# Fitting a nanobody to a charged, loop-rich site

The site posed a problem of mixed chemistry: basic and acidic side chains lay among tryptophans, on a surface made largely of loops. A binder had to cover the nonpolar patches without stranding charges away from water. The target was a putative enzyme related to lactoylglutathione lyase, from Actinomycetes, and the binder was a nanobody. All structures and binding outcomes here were computed, not measured.

Target sequence: MSEWQNGIGWFEIGTDDVGSTEAFYGSVFGWQFSAQGPYREVTTPARKSIRGGVFPTEGHAPNYATFYIVVADVPGTCAAAVAAGGKVLAPPTDGPDGLVFAHLSDPTGNHIAVYSPQTGKDV

Starting nanobody: QVQLVESGGGLVQSGDSLRLSCTASGRGFDKLLLGWYRQAPGKRRELVADIGPLGSTEYADSVKGRFTISRDNTKDTVYLQMNSLKPEDTAVYYCNAVDNKYASDYWGKGTQVTVSS

Backbone model:
């Protein structure tokens, strides 16, 4: 069990204009962005900052700024969130390198997310 | 996964210099927060210096002006240049790396630095 569990491990900005978003955070805060793929990884100049990403919504969702809570069991957390009055906005999805993630709404409508950095695969 | 291997420790005289190296294996070195910690016998592990992915640094007050942390992303290596060594700097020095994408902290096994009078 990681000491990261139930903490914030990643942030994400969803945007309908990746170029303008990157220009803003780059010029104002000195953030740097990966050039590979449609999802952009963000590195900040601060030593004690987590890294994050920029997700191209392509106009299919409102723009957002959210965070990912580190959990051991993403599907189980989704079920617990629903039982506690939240909603699943995006179901558990496999990401790169064994990551699993989901997007949730808390009971008052705030968009949050959860992820597991690595799933154990059945052997 | 990141594995860290320290080198460059040893026995030196007060006033001497040493350079510690820590080489990482695995991927994403350029994304890591890298640090040097030390632990003297009977004491808690303490931060000596760290360096962020974009090069910003922090130092313990006890080593400011004497120690310099640096990183070489082409060699996946973080360094600690230790000048004007004192007997109080005697400790096992540990390399540390933090990767929030994988919610992970990694530690080397340490290298002994002993500074005699």

Numbering ran sequentially along each chain, without an antibody scheme, and residues not marked as the target's were the nanobody's. Each mutant was compared with the parent, the best design up to that point.

## CDR3 beside target W4

By the model's reckoning, the S104V mutant was about as good a binder as the parent, which was kept. Serine and valine alike only grazed target W4, so the added nonpolar surface apparently found little to cover.

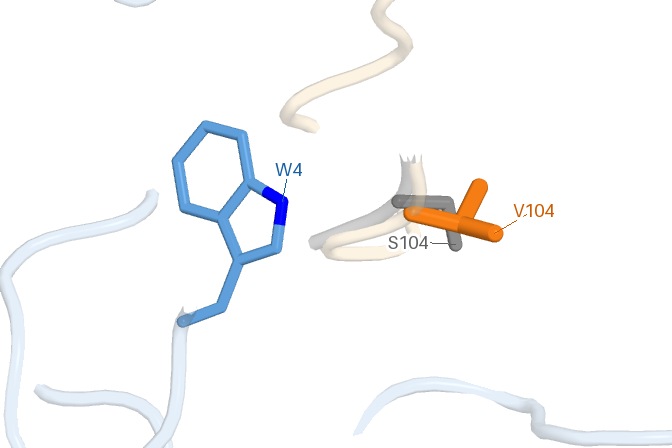
S104V beside target W4, with the old side chain gray, the new one orange and target residues blue. The close-ups each come from a single predicted structure, whose polar contacts are dashed; the text follows the consensus of the predictions, so the two can differ.

D105K shifted predicted binding favorably and gave a new parent. Aspartate had only brushed target W4, whereas lysine lay against it and formed a salt bridge with target E3. Reversing the charge near an acidic residue probably helped. Meanwhile, N100 traded packing on target W4 and I50, and a hydrogen bond to the target G9 backbone, for a hydrogen bond to target W4.

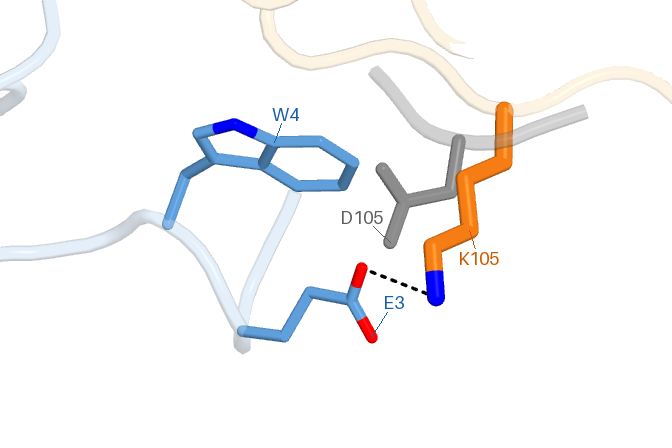
D105K with target E3 and W4.

## CDR2 and its partners along the target loop

Modelled binding deteriorated sharply after G52A with S104F. In CDR2, alanine pressed against target R47, which glycine had hardly reached, and S56 lost its hydrogen bond to the target P45 backbone. F104 still only grazed target W4. The added methyl may have displaced the loop, although neither mutation was tested alone.

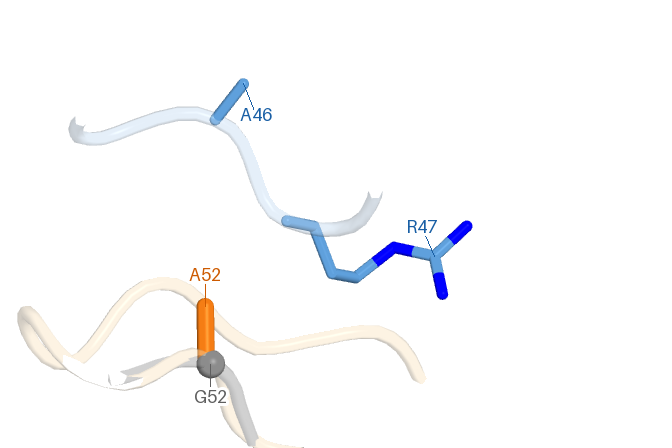
G52A with target A46 and R47.

Between L54H with S104L and the parent, the predicted advantage went to the parent. Histidine retained leucine's packing on target Q32, T43, T44 and P45 and added hydrogen bonds to target Q32 and T43. L104 made only glancing contacts, and N100 lost its bond to target W4. The new hydrogen bonds may not have repaid the cost of taking polar groups out of water.

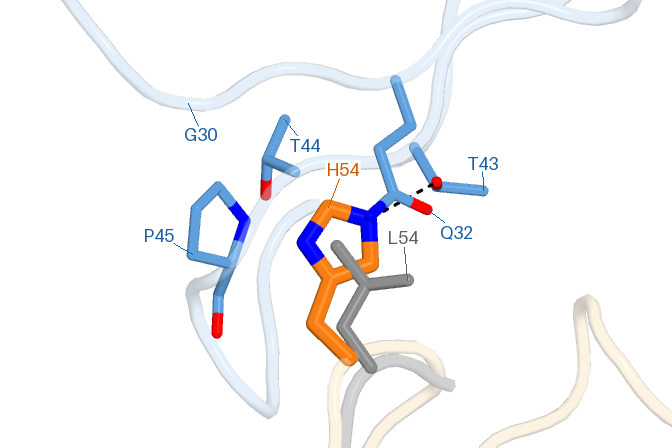
L54H among target Q32, T43, T44 and P45.

The L54N, E58R mutant was computed to be a far weaker binder than the parent. It could not be placed reliably, so its contacts were unknown. It gave up leucine's nonpolar surface and put a positive charge where E58 had formed a salt bridge with target R47. Either change could have been costly.

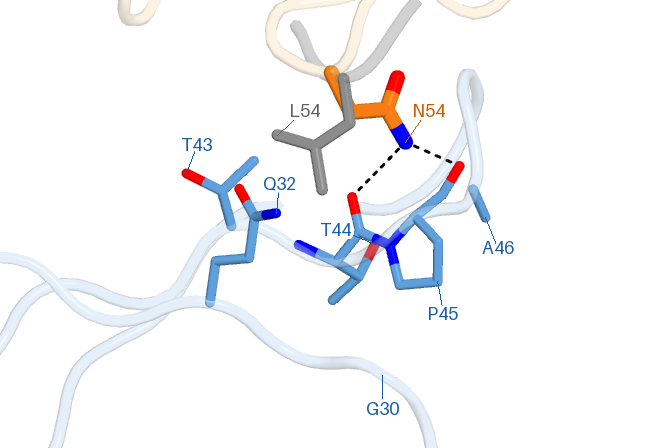
L54N near target Q32, T43, T44 and P45.

G52T with T57I moved predicted binding unfavorably. T52 packed against target R47, but L33 and D50 stopped doing so, and S56 switched its hydrogen bond from target P45 to target R47. I57, like threonine before it, scarcely made contact. As with alanine, a side chain at 52 seemed to disturb its neighbors.

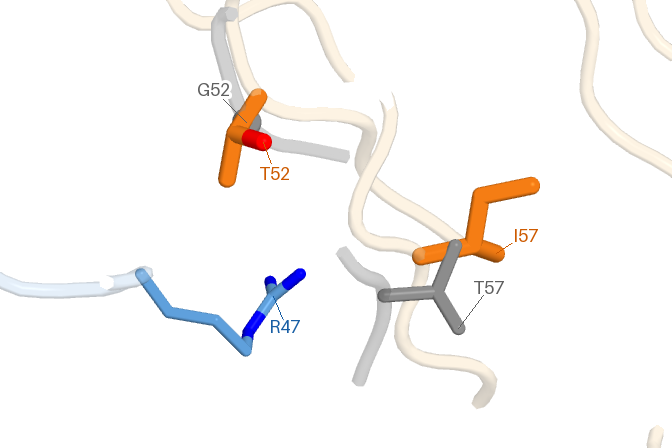
G52T and T57I beside target R47.

After G52E with K101Y, expected binding fell steeply. No trustworthy complex emerged to show why. The pair put a large side chain in place of glycine and removed the CDR3 lysine that had rested on target W10 and paired with target E41.

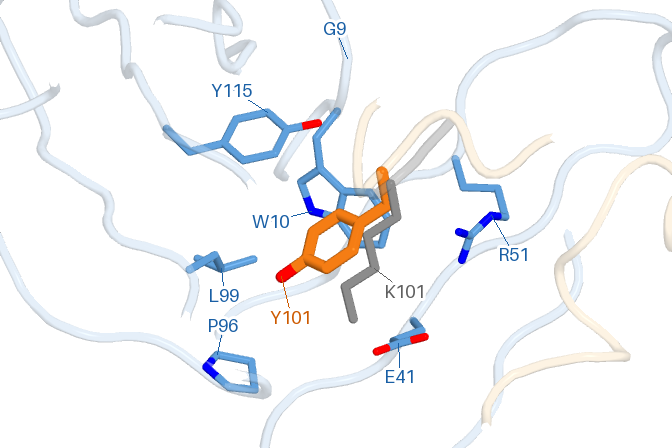
K101Y near target W10, E41 and Y115.

## CDR1 beside target R47

Set against L33Y, the parent held the modelled advantage. Leucine had packed on target R47. Tyrosine did too, while also reaching target R51 and hydrogen bonding to the target S49 backbone. N100 regained target I50 but lost its bond to target W4, so the bulkier ring may have unsettled CDR3.

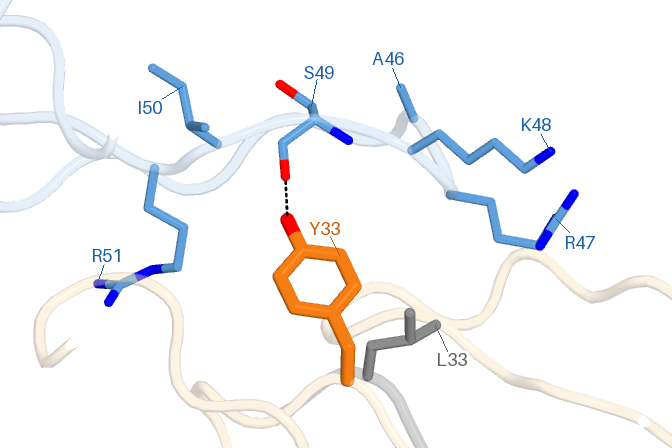
L33Y along target R47, S49, I50 and R51.

L33S was also reckoned a weaker binder than the parent. Serine fell almost out of reach of target R47. Together, the two substitutions suggested that this position suited a medium-sized nonpolar side chain, able to lie along arginine's hydrocarbon stem.

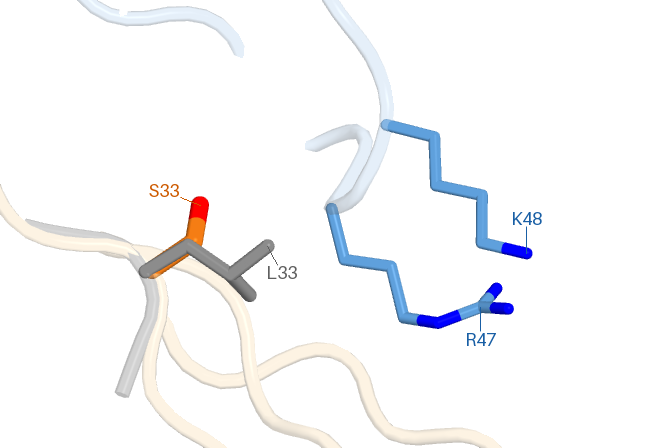
L33S beside target R47 and K48.

## CDR2 and CDR3 across the site

S56A with T57N changed predicted binding for the better, and both mutations were carried forward. Alanine gave up serine's hydrogen bond to the target P45 backbone and packed on target R47 instead, while position 57 remained peripheral. That bond was evidently dispensable here. The new packing was a plausible source of the gain, but was not isolated.

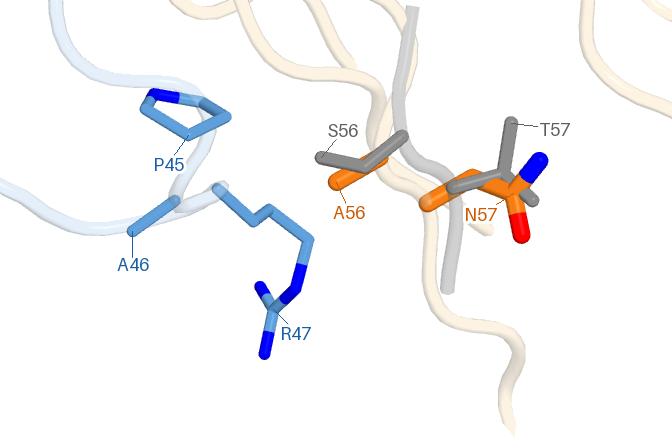
S56A and T57N near target P45, A46 and R47.

Computed binding improved after P53L with S104V, and this mutant became the parent. Leucine kept proline's contact with target T43 and extended to target R51, while V104 now rested on target D122. D50 gained a salt bridge with target K48, E58 lost its own with target R47, and N100 packed on target I50 again. The earlier tie for S104V pointed toward leucine as the cause, though that test had used a different parent.

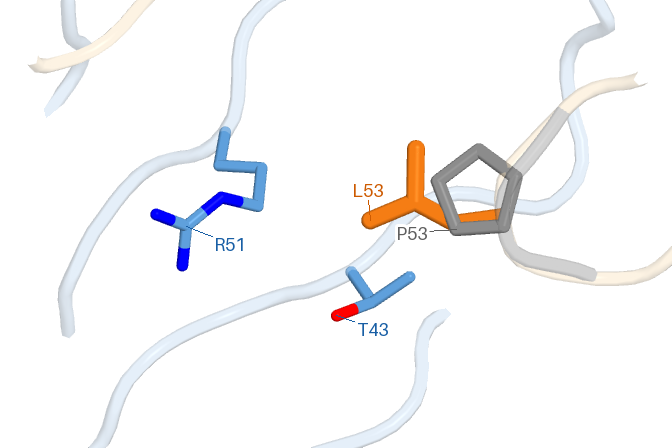
P53L with target T43 and R51.

In the prediction for A56E with K101Y, the parent led by a wide margin. E56 packed on target A46 and R47 and hydrogen bonded to the latter's backbone. Y101 lay against target W10, L99 and Y115 but could not form lysine's salt bridge with target E41, which paired with K31 instead. D50 lost its bridge to target K48, and N100 lost its hold on target I50 and Y115. Extra aromatic packing apparently did not offset these losses.

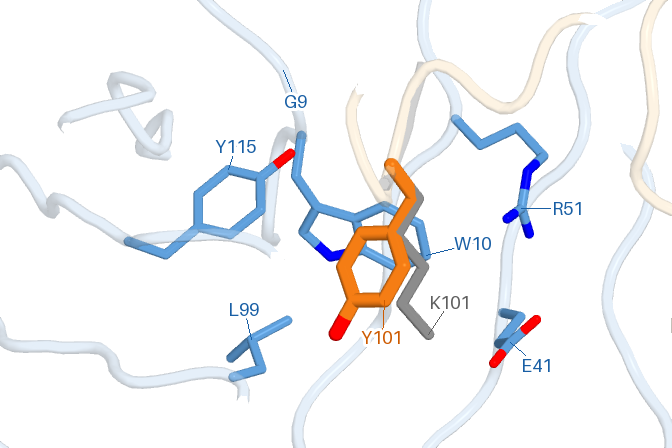
K101Y among target W10, E41, L99 and Y115.

The model made the E58Y, A103R mutant a much weaker binder than the parent. Its placement was too uncertain to read. In the parent, E58 had lain against target R47 and A103 against target W4. Arginine may have overfilled alanine's space, but the loss of the acid at 58 could also have mattered.

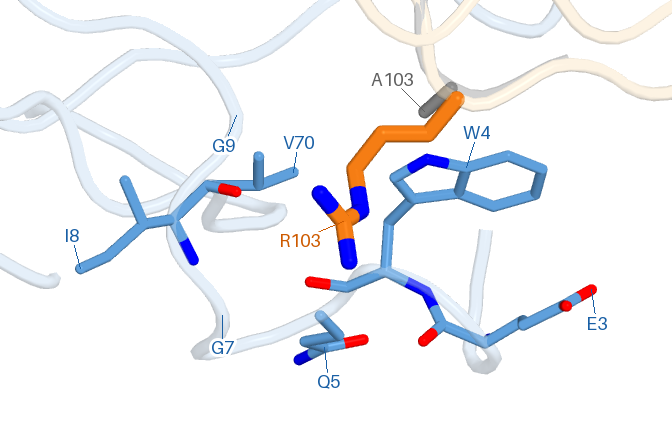
A103R near target E3, W4 and V70, with the mutant laid onto the parent's pose.

L53T with K101M shifted predicted binding strongly for the worse. Threonine lost leucine's reach to target R51 and only skimmed target T43. Methionine kept the packing on target W10 and the backbone hydrogen bond to target Y115, but not the salt bridge. Again K31 took over target E41, and N100 lost target I50 and Y115. This recurrence suggested that lysine's charge helped to seat CDR3.

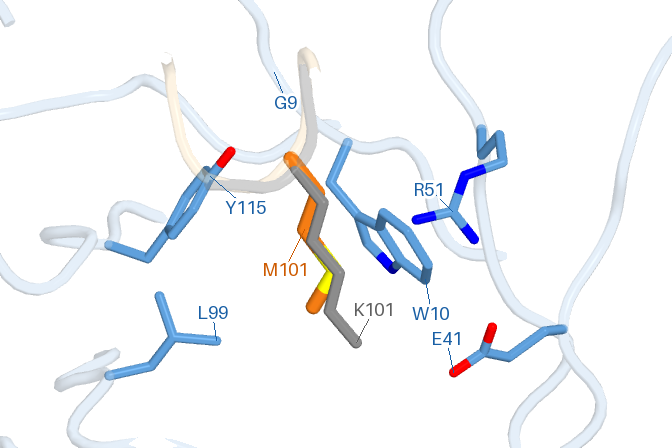
K101M with target W10, E41 and Y115.

Modelled binding dropped markedly after L54I with A103V. No dependable structure was obtained. Both mutations preserved nonpolar character but introduced branching next to the backbone, so shape may have been the obstacle, either against target Q32 and T43 or against target W4.

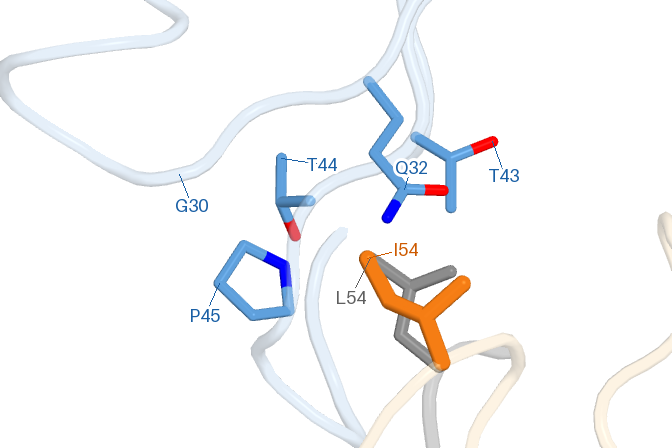
L54I near target Q32, T43, T44 and P45.

Comparing K31Q plus N100L with the parent, the prediction heavily favored the parent. Glutamine removed a positive charge from beside target R51 but also lost lysine's packing there. L100 rested on target W4, without asparagine's hydrogen bond to it or its contacts with target I50 and Y115. E58 recovered its salt bridge with target R47, yet the polar anchoring lost at 100 may have counted for more.

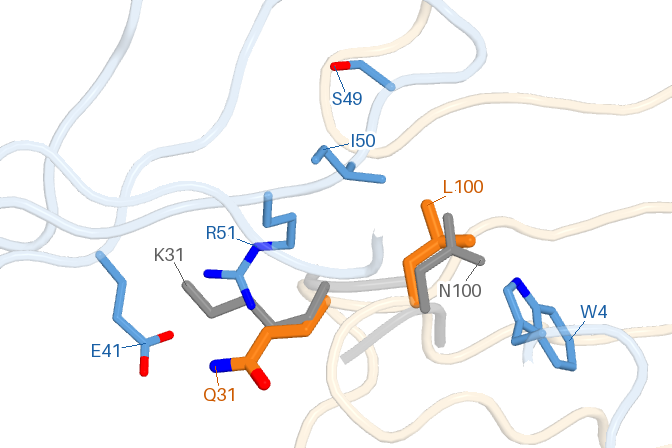
N100L and K31Q near target W4, E41, I50 and R51.

## What the target asked of a binder

The best design combined P53L, S56A, T57N, S104V and D105K. It had a confidently modelled interface and was predicted to bind far better than the starting nanobody.

Final nanobody: QVQLVESGGGLVQSGDSLRLSCTASGRGFDKLLLGWYRQAPGKRRELVADIGLLGANEYADSVKGRFTISRDNTKDTVYLQMNSLKPEDTAVYYCNAVDNKYAVKYWGKGTQVTVSS

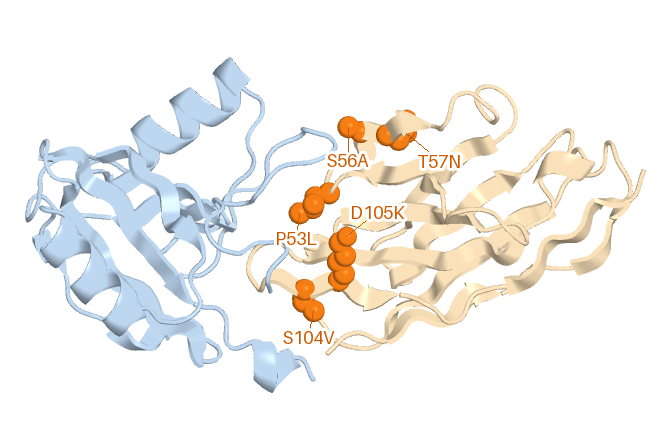
The whole final complex, with the target pale blue, the binder pale orange and the side chains that differ from the start as orange spheres.

In CDR3, the predictions favored lysine at 105 for target E3 and W4, lysine at 101 for target E41 and W10, a hydrogen-bonding asparagine at 100 and a small alanine at 103. Y102, never varied, contacted target D97 and L99. In CDR2, they favored leucines at 53 and 54 over the patch around target T43. Around target R47, the preferred arrangement was leucine at 33, glycine at 52, alanine at 56 and acids at 50 and 58, although D50 was never varied either.

The predictions argued against adding a side chain at 52, enlarging 103, neutralizing 101 or replacing the leucines with polar residues. Those warnings came mostly from paired mutations, and only positions 33, 104 and 105 were tested singly. Additional contacts alone were a poor guide, since several mutants gained them and were still predicted to bind less well.